The target is a YabP/YqfC family sporulation protein from Bacillota. The site is made mostly of beta strands, with aromatic and aliphatic side chains lying alongside several charged ones.

Target sequence: MESLVSALELPQDLCLGAAVITALGCRELTIENHKGILEYGPECIRVLSGMCRIKITGCDLVISYFNREAMKIEGRIREIIYE

The starting antibody Fv, heavy and light variable domains: VH: QVQLVQSGAEVKKPGASVKVSCKASGYFNKYYAINWMRQAPGQGLEWMGWILVKNRETTYADKFQGRVTFTLDTSISTAYMELSRLRSDDTAVYYCARSFQSGEVNSDMKWGQGTLVTVSS VL: DVVMTQSPLSLPVTLGQPASISCRSSQSLLDSDGDSYLHWYLQKPGQSPQLLIYLASYPYWGVPDRFSGSGSGTDFTLKISRVEAEDVGVYYCMQDFQDSLTFGQGTKLEIK

A model of the two together, with the target as the first chain:
Amino acid sequence: MESLVSALELPQDLCLGAAVITALGCRELTIENHKGILEYGPECIRVLSGMCRIKITGCDLVISYFNREAMKIEGRIREIIYE
Amino acid sequence: QVQLVQSGAEVKKPGASVKVSCKASGYFNKYYAINWMRQAPGQGLEWMGWILVKNRETTYADKFQGRVTFTLDTSISTAYMELSRLRSDDTAVYYCARSFQSGEVNSDMKWGQGTLVTVSS
Amino acid sequence: DVVMTQSPLSLPVTLGQPASISCRSSQSLLDSDGDSYLHWYLQKPGQSPQLLIYLASYPYWGVPDRFSGSGSGTDFTLKISRVEAEDVGVYYCMQDFQDSLTFGQGTKLEIK
């Protein structure tokens, strides 16, 4: 498994279950390979991803899509912080 | 932040039913699960089950299967738990709590204030 | 059904002394990534339960450093390095593995 990751030059985090965060401007954030939600509110969402805690701050934040593999957060996103 | 406000205390006789409401301060997110727990006096917390907002799918803990019903009225952001054929050992504080559906971490549970249901003759 | 067993059920402690609470699951709570879906809650008198430790060992936001969790799979421990008056209440372990929730019986911590 490790050798395939190296040969393809893929980020090691993708092959070890690491989160993939995709931002579309400051209005939309997709988090893949999450481990769940630690805090949920309109100004702060905390997401567990692997060993990391990811804090998203802003206004009017809502989880608009959620399953075991991915979530989508919409709103006015101000900060994305690894805690 | 979502707040959950439950209906007031109730006194019931054995054999009756009780319906506890749990109203959220905002819309239910489609991906919420509404959990129900109870805590008898001097006893620990007991999970009764949950209802998923997305499709109204219910899971009842084995102990309560056949006596409990969970429902939702999303138009007024309210969840309901109805327990039938009450016995004196159903005397407890009943809690609703919001989590997200899945087998992932449910650490962002928000609890209602609790509803005391007393069953006595 | 997953059964969660706590010990002790009653834990009188002198202020400033350590406390330790154990929790055992009837089934493994370990996922393929090495995370155990075991969480610790404190229910202070007259309050709803509040999260202390998630996934066996990770402290929740704002939880004092004197609280720590350890263990994996089926056996878990919550430790308080120095008990303070505000730590009084009932401690629960809870599992949420595989779309069910189960609480331990609770451990009542009191200051003697």

Numbering runs sequentially along each chain and follows no antibody scheme. All structures and binding effects described here come from computer prediction, not from bench measurements.

In the starting design, heavy-chain F100 sits against target I37, Y40, I63 and F66, while CDR-H1 meets target Y40 and the stretch from I63 to F66. Light-chain D31, D33 and D35 form salt bridges with target K35. Each design below is compared with the current lead, which is initially this sequence.

## Heavy-chain R98->Y

R98->Y, at the base of CDR-H3, is predicted to be damaging and is dropped. The arginine only grazes target Y40, and tyrosine finds no lasting contact. Heavy-chain D108 also loses its packing against target E39 and its hydrogen bond to the Y40 backbone, suggesting that R98 helps position the loop.

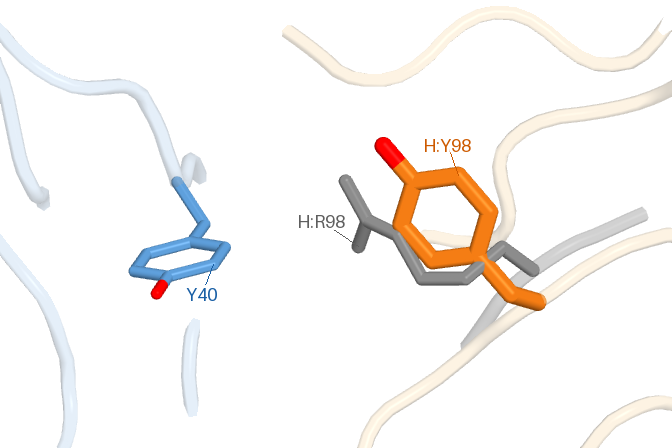
Heavy-chain R98->Y beside target Y40, with the old side chain gray, the new one orange and the target blue. Each close-up shows one of several predicted models, with close polar atoms joined by dashes; a bond that most other predictions lack is treated as absent in the text.

## Heavy-chain V105->E

The prediction for V105->E in CDR-H3 is severely damaging. Valine shares a backbone-to-backbone hydrogen bond with target K35, whereas the glutamate design cannot be placed reliably. Glutamate has the same backbone groups, so the trouble may be its charge or its effect on loop shape.

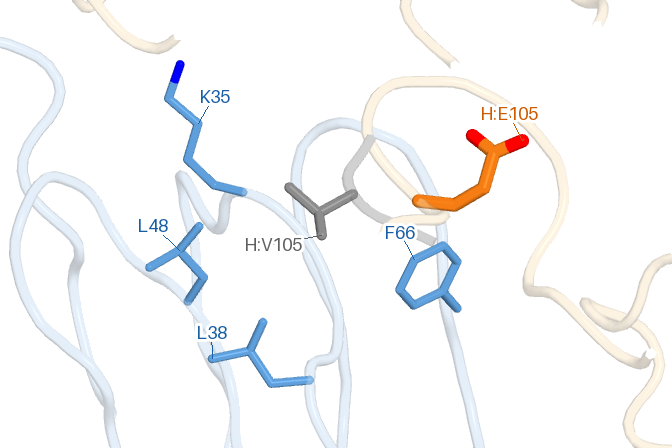
Heavy-chain V105->E laid onto the earlier pose, with target K35, L38, L48 and F66.

## Heavy-chain Y32->T

In CDR-H1, Y32->T is predicted to be highly damaging. Tyrosine rests against target Y40, and with threonine no convincing complex emerges. A short, branched side chain probably cannot replace the contact between the rings.

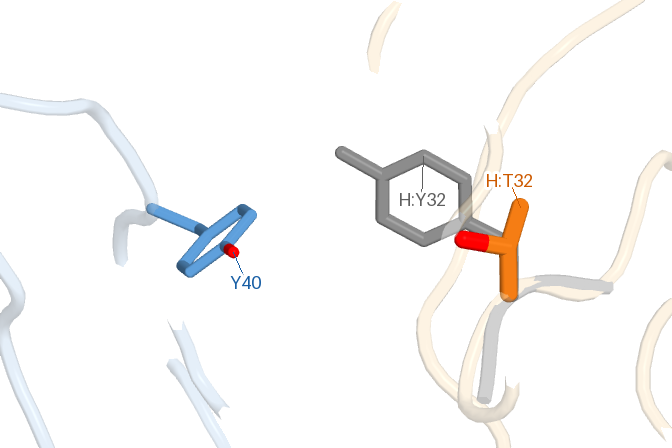
Heavy-chain Y32->T superimposed on the earlier pose beside target Y40.

## Heavy-chain F100->M

F100->M in CDR-H3 is expected to be very damaging. Phenylalanine covers target I37, Y40, I63 and F66, while methionine leaves the binding arrangement uncertain. Methionine is hydrophobic too, but its flexible chain may be a poor substitute for a broad, rigid ring.

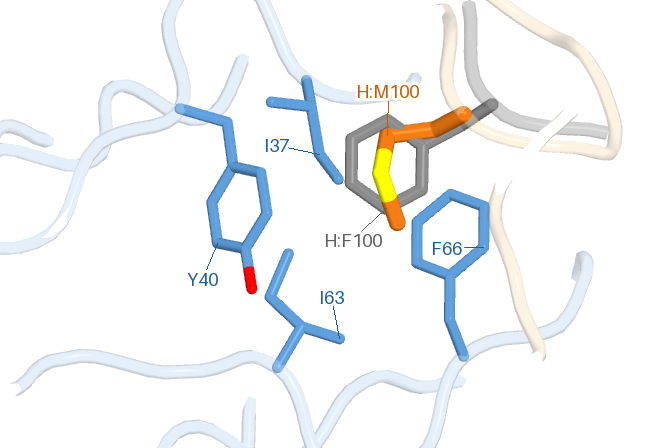
Heavy-chain F100->M among target I37, Y40, I63 and F66.

## Heavy-chain Y31->L

A severely damaging effect is predicted for Y31->L in CDR-H1. Tyrosine lies along target S64, Y65 and F66, and the leucine design has no dependable placement. This partly aromatic stretch seems to suit a flat ring better than a smaller aliphatic group.

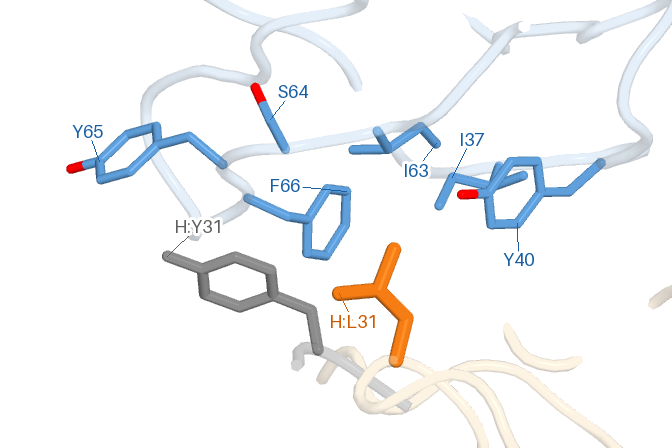
Heavy-chain Y31->L with target I37, Y40, I63, S64, Y65 and F66.

## Heavy-chain E104->Q

E104->Q in CDR-H3 is predicted to be tolerated, with no real gain, so the starting design remains the current lead. Glutamate skims target H34, K35, G36 and R68, while the similarly sized, neutral glutamine settles against target F66. Losing the charge and adding that contact makes little net difference.

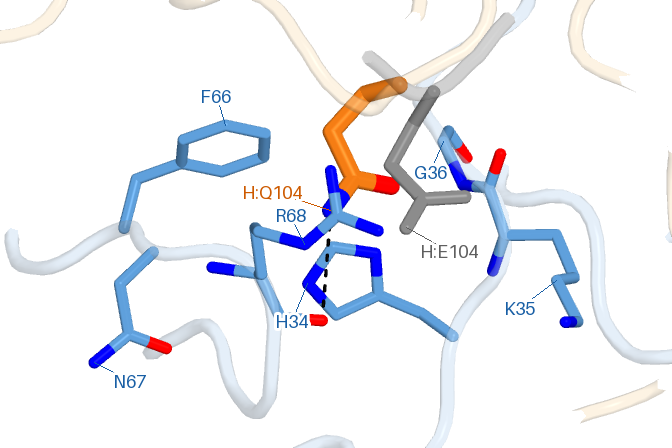
Heavy-chain E104->Q near target H34, K35, G36, F66, N67 and R68.

## Heavy-chain D108->S

D108->S in CDR-H3 is predicted to be advantageous, and this design becomes the current lead. Aspartate contacts target I37 through Y40 and hydrogen-bonds to the Y40 backbone. Serine keeps only the packing against target L38. The gain may come from removing a negative charge beside target E39, or from no longer having to strip water from a carboxylate.

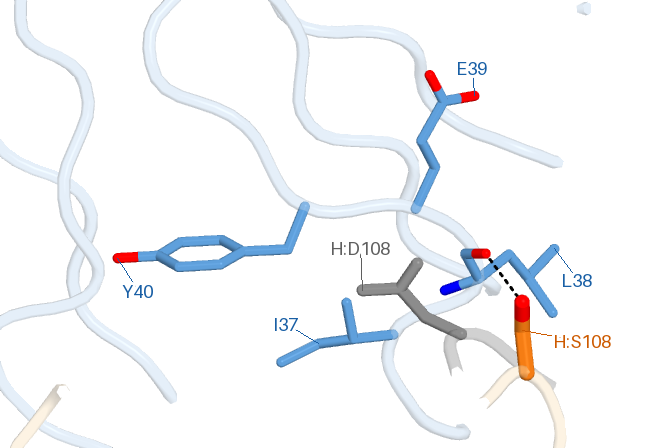
Heavy-chain D108->S alongside target I37, L38, E39 and Y40.

## Heavy-chain Y32->S

With heavy-chain S108 in place, Y32->S is predicted to be damaging. Serine loses the tyrosine's contact with target Y40 and forms no stable replacement. Heavy-chain N29 now leans on that target ring, but apparently does not compensate, so Y32 stays.

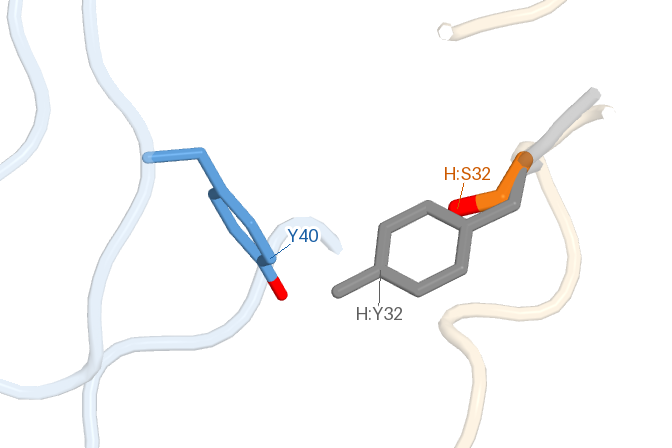
Heavy-chain Y32->S next to target Y40.

## Heavy-chain Q101->M

Modelling finds Q101->M in CDR-H3 tolerated, leaving the current lead unchanged. Both side chains merely brush target F66. Heavy-chain V105 gains packing against target R68, and light-chain D35 against target K35, without an appreciable predicted benefit.

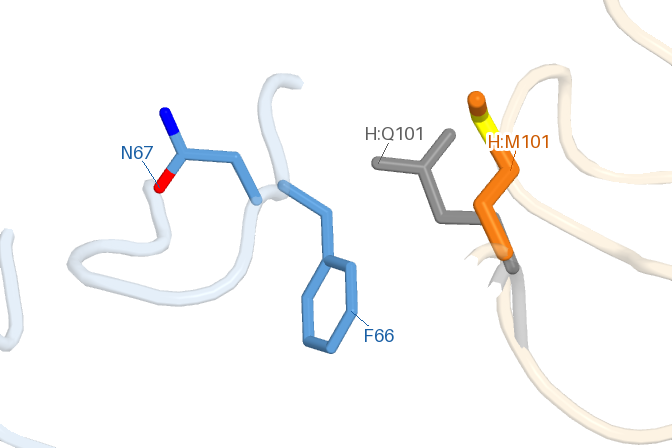
Heavy-chain Q101->M near target F66 and N67.

## Heavy-chain N29->D

The CDR-H1 change N29->D is predicted to be damaging. Asparagine hydrogen-bonds to target Y40 and the I63 backbone. Aspartate still bonds to Y40 and also packs against it, but loses the I63 bond, plausibly because it lacks the amide's hydrogen donor. Contacts also disappear between heavy-chain Y31 and target S64, and between heavy-chain F100 and target I63.

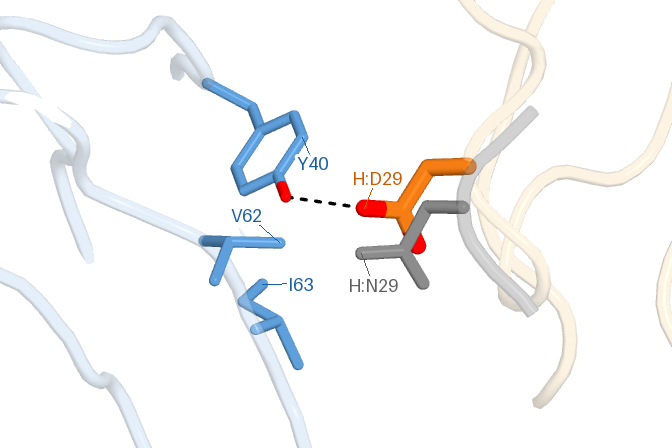
Heavy-chain N29->D with target Y40, V62 and I63.

## Heavy-chain F100->L

F100->L comes out as severely damaging in the prediction. The ring's fit against target I37, Y40, I63 and F66 gives way to a complex too uncertain to interpret. As with methionine, hydrophobicity alone appears insufficient.

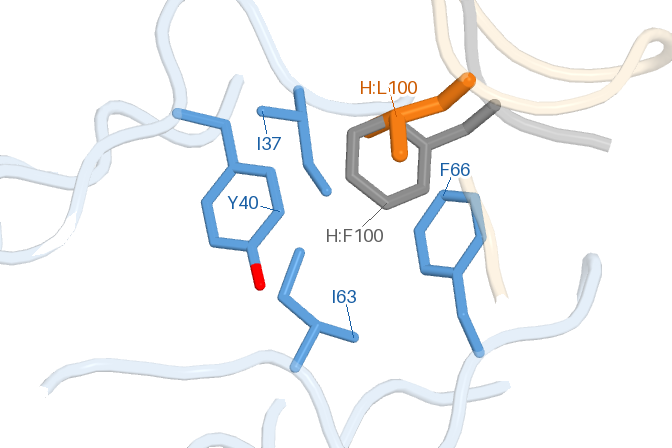
Heavy-chain F100->L beside target I37, Y40, I63 and F66.

## Heavy-chain Y32->R

Y32->R is predicted to be highly damaging. Arginine can stack on aromatic rings, yet putting it in place of the tyrosine against target Y40 yields no trustworthy arrangement. Together with threonine and serine, this suggests that the position needs a ring as well as reach.

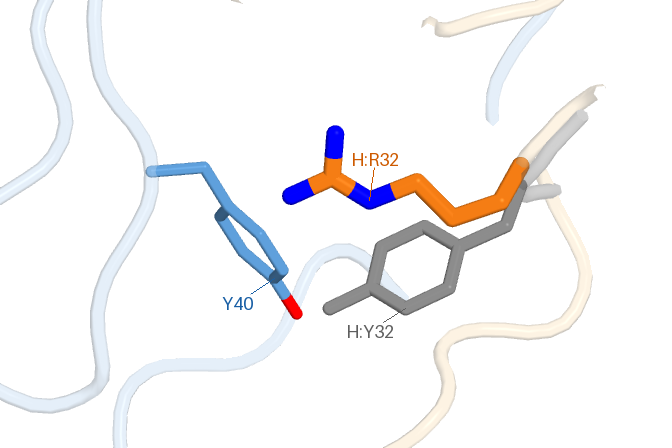
Heavy-chain Y32->R with target Y40.

## Heavy-chain E104->N

An advantageous effect is predicted for E104->N, which joins heavy-chain D108->S in the current lead. Glutamate only grazes target R68 in the preceding lead, and asparagine has no persistent target contact. Heavy-chain Q1 gains contact with target E39, while heavy-chain Y31 leaves target S64 and light-chain D31 and D33 lose their salt bridges to target K35.

These contacts do not readily explain the gain. Glutamine also removes the charge but brings no benefit, so shorter length may matter, although the two changes are made on different leads.

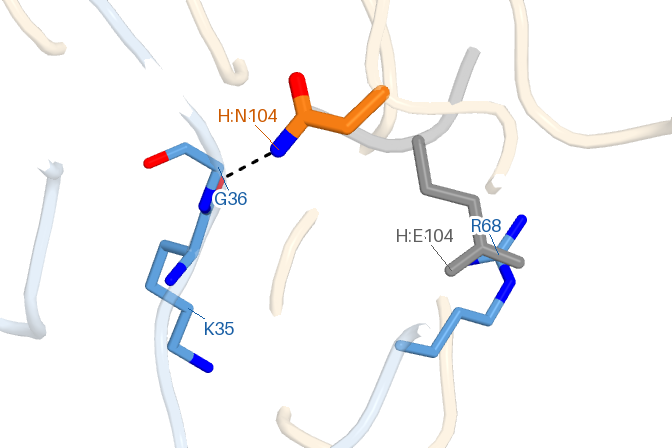
Heavy-chain E104->N near target K35, G36 and R68.

## Heavy-chain F100->I

For F100->I, the computed effect is very damaging. Phenylalanine spans target I37, Y40, I63 and F66, whereas the isoleucine design cannot be positioned with confidence. Isoleucine, leucine and methionine differ in branching but all lack a ring, which points to aromatic shape as the important feature.

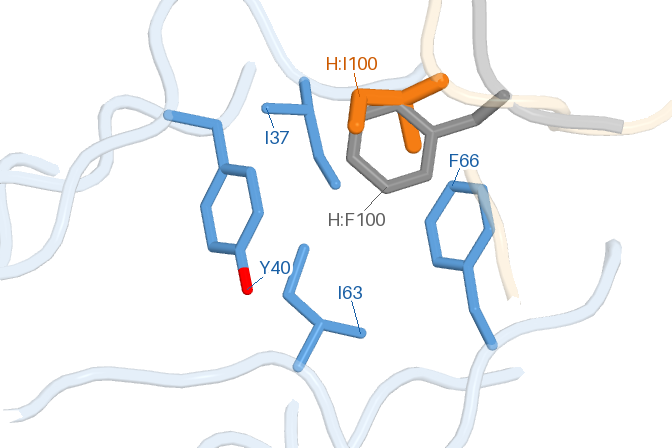
Heavy-chain F100->I amid target I37, Y40, I63 and F66.

## Light-chain Y37->D

Y37->D in CDR-L1 is predicted to be damaging and is not kept. Tyrosine lightly touches target R68. Aspartate offers a complementary charge but makes no steady target contact. It may be too short, or the ring may support neighbouring loops; the contacts leave the cause open.

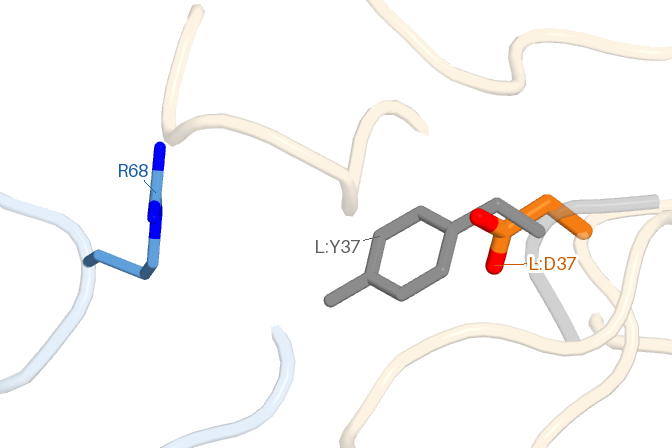
Light-chain Y37->D beside target R68.

## Heavy-chain Q101->R

Q101->R is predicted to be advantageous and is carried forward. Glutamine has no stable target contact in the current lead, and arginine only skims target F66. The new contacts form elsewhere: light-chain Y54 hydrogen-bonds to the target K35 backbone, light-chain L55 meets target K35, and light-chain W61 meets target L38. Arginine may therefore act indirectly, adjusting how the Fv sits in a way that methionine, on an earlier lead, does not.

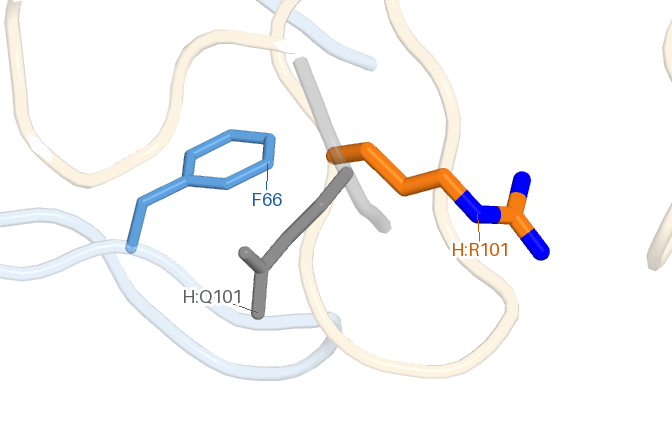
Heavy-chain Q101->R near target F66.

## The resulting design

The best design combines heavy-chain Q101->R, E104->N and D108->S. It is predicted to bind far better than the start, and its interface is modelled with confidence.

Its sequence: VH: QVQLVQSGAEVKKPGASVKVSCKASGYFNKYYAINWMRQAPGQGLEWMGWILVKNRETTYADKFQGRVTFTLDTSISTAYMELSRLRSDDTAVYYCARSFRSGNVNSSMKWGQGTLVTVSS VL: DVVMTQSPLSLPVTLGQPASISCRSSQSLLDSDGDSYLHWYLQKPGQSPQLLIYLASYPYWGVPDRFSGSGSGTDFTLKISRVEAEDVGVYYCMQDFQDSLTFGQGTKLEIK

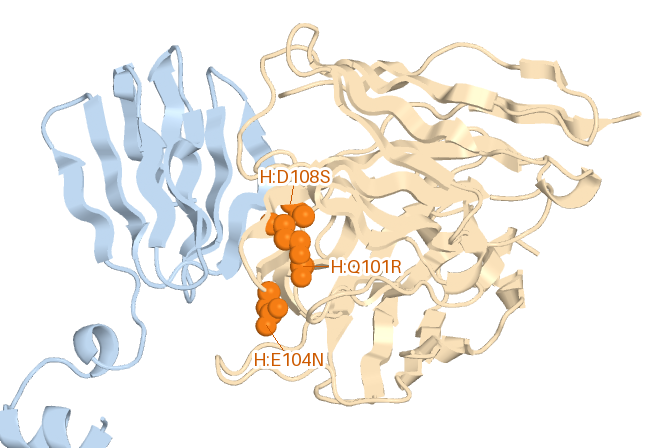
The whole final complex, with the target pale blue, the binder pale orange and side chains that differ from the start as orange spheres.

## What the predictions favor

The predictions favor aromatic side chains over the target's hydrophobic strand surface: heavy-chain F100 against target I37, Y40, I63 and F66, heavy-chain Y31 against target Y65 and F66, and heavy-chain Y32 against target Y40. Beside them, the amide of heavy-chain N29 bonds to target Y40 and the I63 backbone.

In heavy-chain CDR-H3, they favor small, neutral polar residues at 104 and 108, valine at 105, and arginines at 98 and 101, both probably acting indirectly. In the best design, heavy-chain S107 and S108 hydrogen-bond to the target I37 backbone, and heavy-chain V105 lies against target F66 and R68.

Light-chain Y54, Y60 and W61 surround target L38, light-chain D35 pairs with target K35, and light-chain D31 and D33 now pair with target R68. These positions are never varied, so their importance is inferred from the structure alone.

The changes to avoid, as far as these predictions go, are non-aromatic replacements at heavy-chain 31, 32 and 100, tyrosine at heavy-chain 98, and acidic side chains at heavy-chain 29 and 105 or light-chain 37.